# Editing a minibinder against a Rubrivirga FAS1 domain

The target is a FAS1 domain-containing protein from Rubrivirga, possibly one domain of a longer chain. Its binding site combines hydrophobic helix and strand surfaces with largely polar loops. All structures and binding outcomes described here come from computation, and none has been measured.

Target sequence: MTQPELSTLVAAVQRADLVSALNGPGPYTVFAPIDPAWTMDLGEIDDDQLADVLTYHVVEGDYRSTELTDGMTLETLNGEELTIQTLQNRDPMMKVDDADIVYADIESSNGRVHLINLVLDPTRGSGAQ

Starting binder, 78 residues: QHHYNLYELLIRLAVKAIAFKYKDDEELKKVFKEKGMEFRPLKNGKVEVTAPYEKDNVVVVEYDRNTGEATARVEKKQ

The binder lays its first helix across the site, supported by its N-terminal loop, second helix and second strand. Each variant edits the running best and is compared with it, and its edits carry forward only where stated.

## The N-terminal loop and first helix

Y4->Q is predicted to impair binding. Binder Y4 shares a backbone hydrogen bond with target S109, but the glutamine variant has no reliably modelled pose. A backbone contact alone does not explain why the side chain matters.

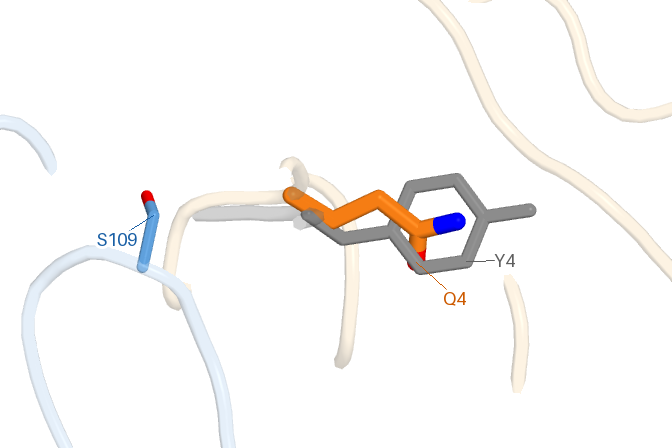
Y4->Q beside target S109, with the old side chain in gray, the new one in orange and the target in blue. Dashes in these pictures mark polar contacts in a single prediction; some don't hold up in repeat predictions, and the text doesn't count them.

L6->N + L10->Y comes out far behind in the prediction. Binder L6 sits in a pocket that includes target L22, Y28 and V30, while binder L10 meets target L9. The variant's placement is uncertain. Burying a polar amide or fitting a larger ring could each be costly.

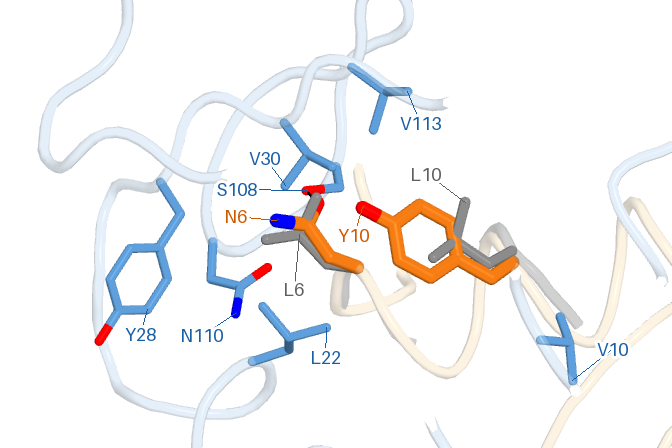
L6->N + L10->Y among target V10, L22, Y28, V30 and V113.

A17->F is far inferior by the score. The binder's alanine lies against target Q3 and E5, and with phenylalanine no dependable pose emerges. This polar edge probably has little room for a ring.

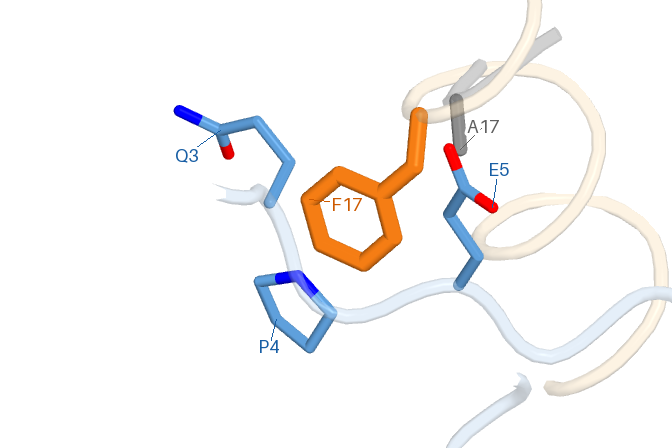
A17->F beside target Q3, P4 and E5.

## The second strand

E54->N is predicted to improve binding and joins the running best. The binder's glutamate hydrogen-bonds to target N23, whereas asparagine makes no persistent contact. The contacts do not explain the gain, although shedding a negative charge near an acidic target may help.

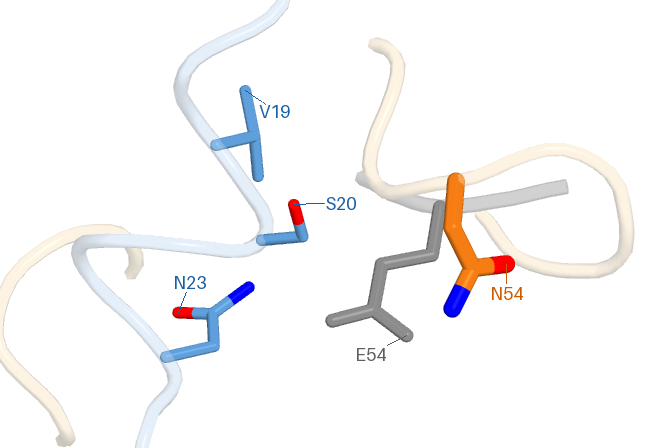
E54->N near target V19, S20 and N23.

## The hydrophobic pocket and its flanks

L6->F + F20->A falls far behind in the prediction. The original binder residues occupy the pocket and touch target Q3, respectively, but the variant cannot be placed with confidence. Crowding in the pocket is plausible, as is lost packing at the helix's far end.

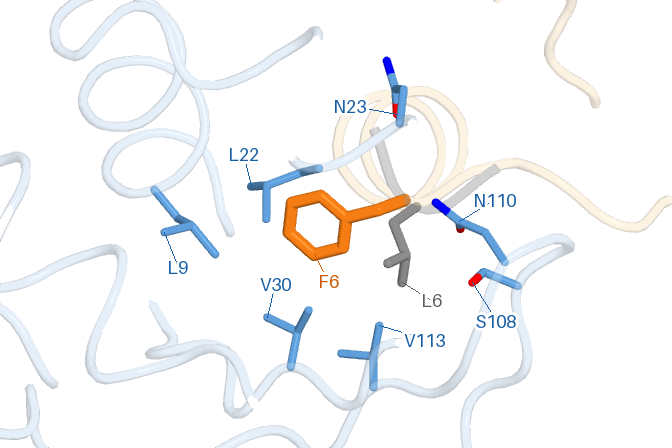
L6->F among target L9, L22, V30 and V113.

Y4->V is inferior by the score. Valine retains the backbone-to-backbone bond with target S109 but loses another hydrogen bond to that residue, while binder H3 gains contact with target S108 and S109. Since glutamine also fares worse, tyrosine may help shape this loop.

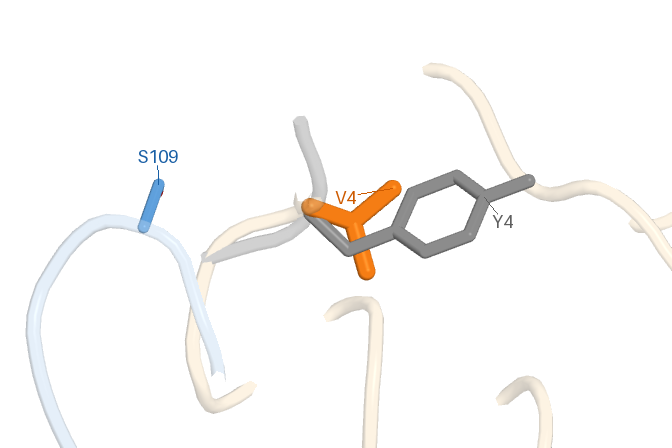
Y4->V beside target S109.

K16->Q + F20->P is predicted to impair binding severely. Glutamine rests against target Q3, which the lysine only grazes, but proline gives up the phenylalanine's contact with that residue. Proline lacks a backbone amide hydrogen and may also distort the helix.

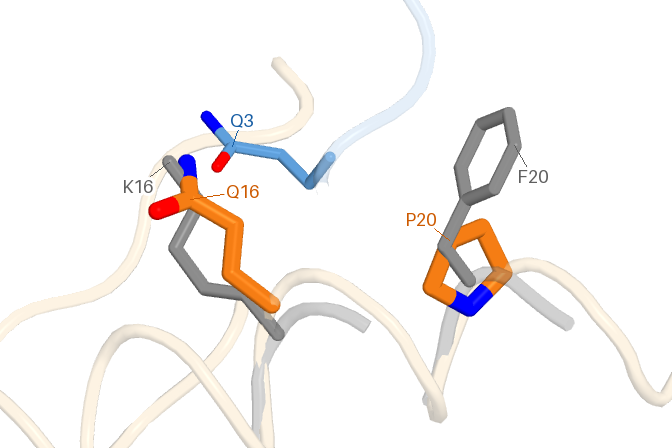
K16->Q + F20->P near target Q3.

L6->I comes out ahead in the prediction and is carried forward. Isoleucine keeps most of the pocket contacts and the backbone hydrogen bond to target N110, exchanging target S108 for V113. Branching nearer the backbone may seat a side chain of the same size against a more hydrophobic wall.

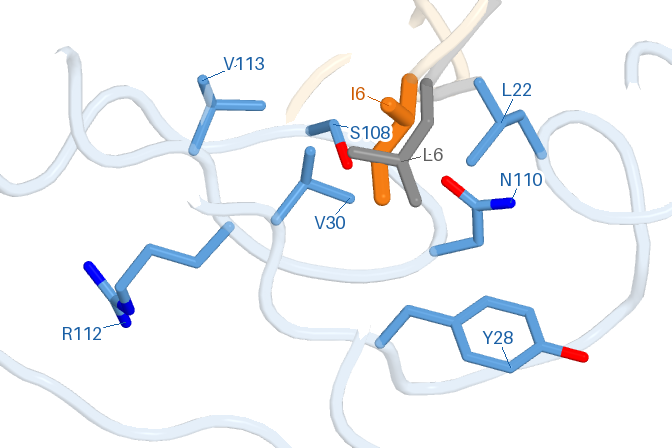
L6->I among target L22, Y28, V30, S108 and V113.

By the score, L9->R + L10->F is far inferior. Arginine keeps contact with target I106, loses target V113 and hydrogen-bonds to target S108 and the backbone of target E107. Phenylalanine reaches beyond target L9 to target L6, L22, V30, A32 and V113. These added contacts may fail to repay the cost of burying a charge or accommodating a ring.

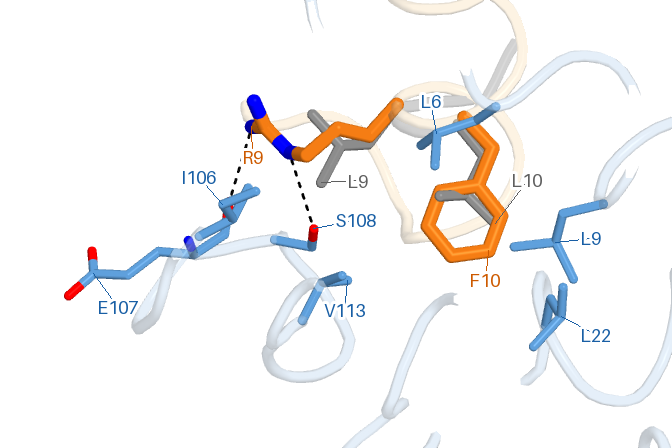
L9->R + L10->F with target L6, L9, I106, E107, S108 and V113.

Y7->L leaves predicted binding about unchanged and is not kept. The binder's tyrosine touches target V13, V19 and L22 and hydrogen-bonds to target Q14, while leucine retains only the V19 contact. New hydrogen bonds, from binder N5 to target N23 and from the backbone of binder P52 to target Q14, may compensate.

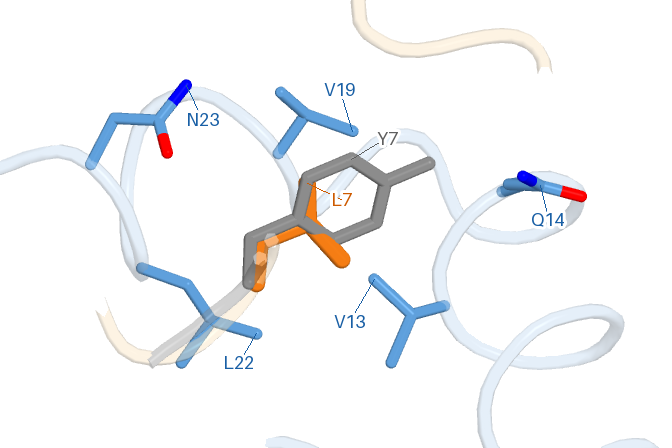
Y7->L with target V13, Q14, V19, L22 and N23.

I6->L + Y7->M is superior by the score and becomes the running best. The restored leucine regains target S108 and loses target L22 and V113. Methionine forfeits the bond to target Q14 but covers target V13, V19, L22 and N23. Its flexible chain may suit this patch, and leucine's earlier disadvantage against isoleucine points to methionine as the helpful edit, though the two could act together.

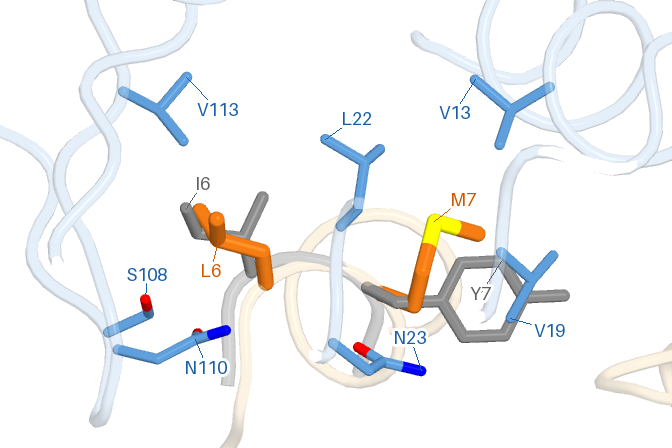
I6->L + Y7->M with target V13, V19, L22, N23, S108 and V113.

L6->A + Y53->M is predicted to impair binding greatly. Beforehand, binder L6 fills the pocket, and binder Y53 lies against target V19 and hydrogen-bonds to target N23. Afterwards the pose is unreliable. Alanine probably leaves a cavity, and methionine lacks tyrosine's hydroxyl, but their effects cannot be separated.

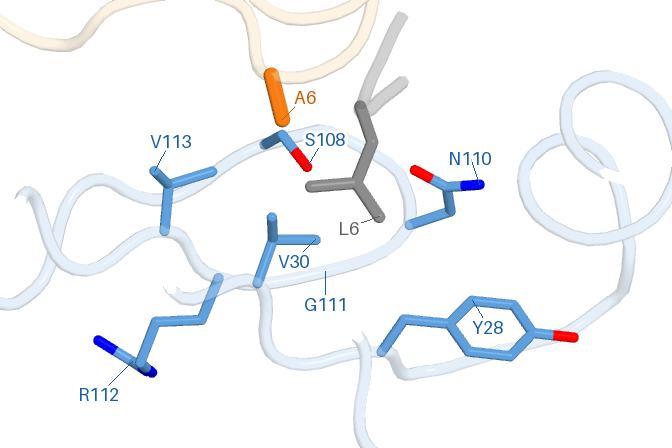
L6->A among target Y28, V30, S108, N110 and V113.

## The polar rim and adjoining helix face

L10->M + A17->Y comes out far behind in the prediction. Methionine contacts target L6 in place of target L9, and tyrosine adds a hydrogen bond to target E5. However, binder K21 loses its salt bridge to target E5, and binder K16 and F20 leave target Q3. As with phenylalanine, bulk at position 17 may push neighbouring residues off the target.

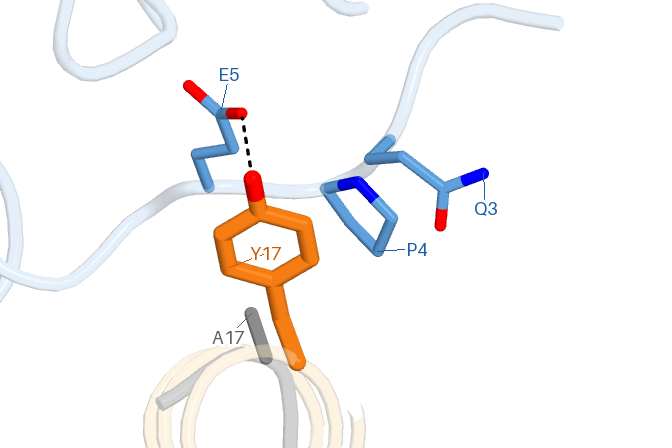
A17->Y beside target Q3, P4 and E5.

K21->R is about level by the score, so lysine stays. Both side chains form a salt bridge with target E5, suggesting that either positive group serves.

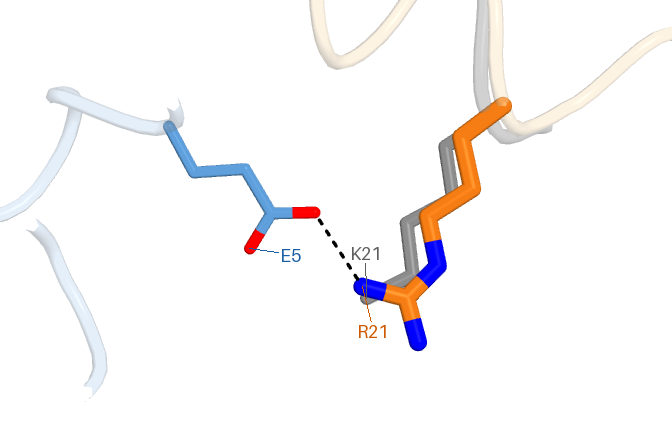
K21->R beside target E5.

H2->Q makes no clear difference to predicted binding and is not adopted. Like histidine, glutamine lies against target E107 and S108 and hydrogen-bonds to the glutamate, which probably accounts for the tie.

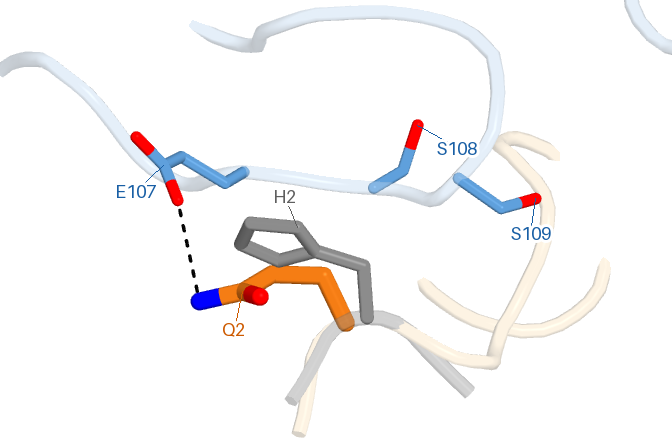
H2->Q near target E107, S108 and S109.

N5->G + P52->D is predicted to impair binding. The backbone bonds to target S109 and Q14 survive, but glycine loses the hydrogen bond to target N23 and aspartate loses proline's packing against target Q14. Binder H2 also leaves target E107, and binder K16 leaves target Q3. A looser loop or the added negative charge could contribute.

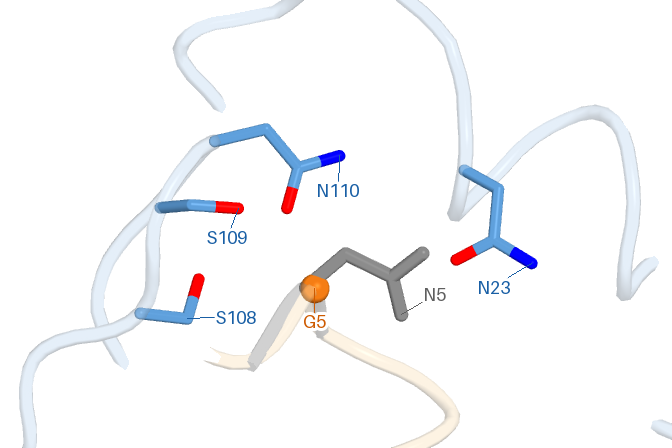
N5->G with target N23, S108, S109 and N110.

I18->R + P52->L is far inferior by the score. Where isoleucine only brushes target S7, arginine hydrogen-bonds to it and forms salt bridges with target E5 and D35. Meanwhile, binder K35 loses its bond to target S7, and leucine keeps only the backbone bond to target Q14. These losses, or the cost of stripping water from the charges, may outweigh the new pairings.

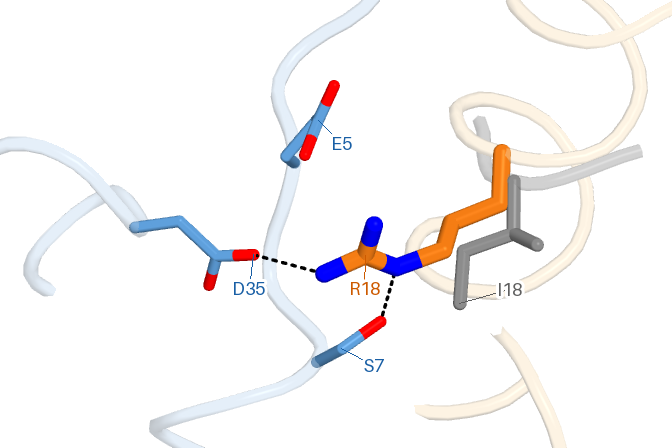
I18->R with target E5, S7 and D35.

H2->P + E8->M comes out ahead in the prediction, and both edits are kept. Proline stays against target E107 and S108 without histidine's hydrogen bond, and neither residue at binder position 8 contacts the target consistently. Binder M7 shifts its packing from target L22 and N23 to target V10. A stiffer loop or reduced negative charge might explain the gain, but neither edit is tested alone.

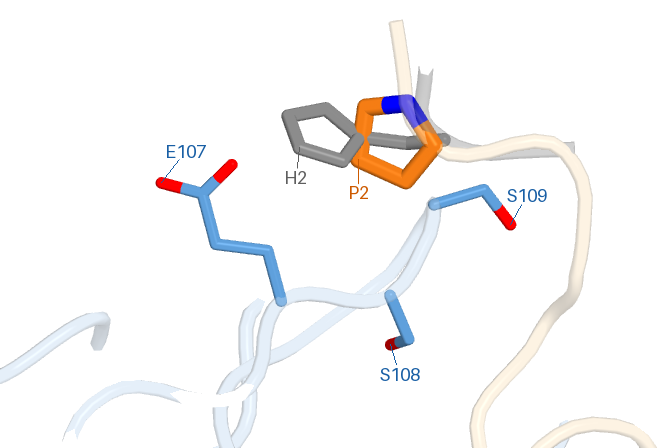
H2->P near target E107, S108 and S109.

L13->N is predicted to impair binding sharply. The binder's leucine rests on target L6, whereas asparagine touches target P4. Binder P2 also loses target E107 and S108, and binder L9 loses target S108. The pairing of leucines therefore seems to help seat the helix and its preceding loop.

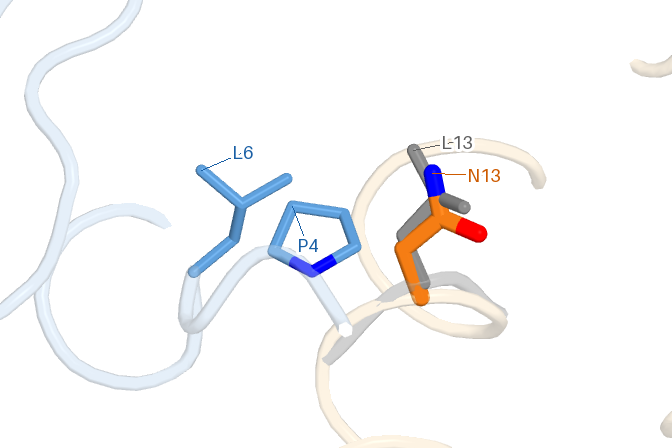
L13->N beside target P4 and L6.

## The whole interface

The overall best design carries H2->P + Y7->M + E8->M + E54->N, with binder position 6 back at leucine. It comes out far ahead of the starting design in the prediction, and its interface is modelled with confidence.

Final binder: QPHYNLMMLLIRLAVKAIAFKYKDDEELKKVFKEKGMEFRPLKNGKVEVTAPYNKDNVVVVEYDRNTGEATARVEKKQ

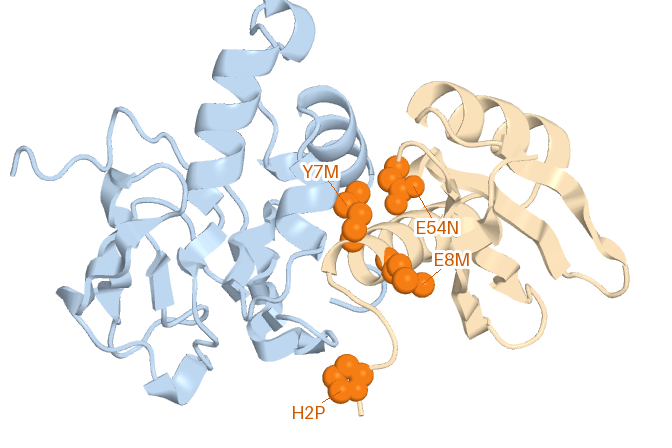
The final complex, with the target in pale blue, the binder in pale orange and side chains that differ from the start as orange spheres.

The predictions favor a helix face built from medium-sized aliphatic side chains. Binder position 6 takes leucine or isoleucine in the pocket around target Y28 and V30, and methionine at position 7 covers target V10, V13 and V19. Binder leucines 9, 10 and 13 meet target I106, L9 and L6, respectively, although only position 13 is tested alone.

At the rim, the predictions favor a small residue at binder position 17 and accept lysine or arginine at 21, opposite target E5. Tyrosine is preferred at binder position 4, and the best design retains binder N5, P52 and Y53 against target N23 and Q14. Both variants that remove a binder glutamate come out ahead, suggesting that less negative charge suits this target.

The clearest things to avoid are an aromatic ring at binder position 17 and a small polar residue at 13. Paired edits also caution against polar, tiny or aromatic residues at 6, rings at 10 and proline within the helix. Extra hydrogen bonds and salt bridges do not reliably improve predicted binding when existing contacts are lost along the way.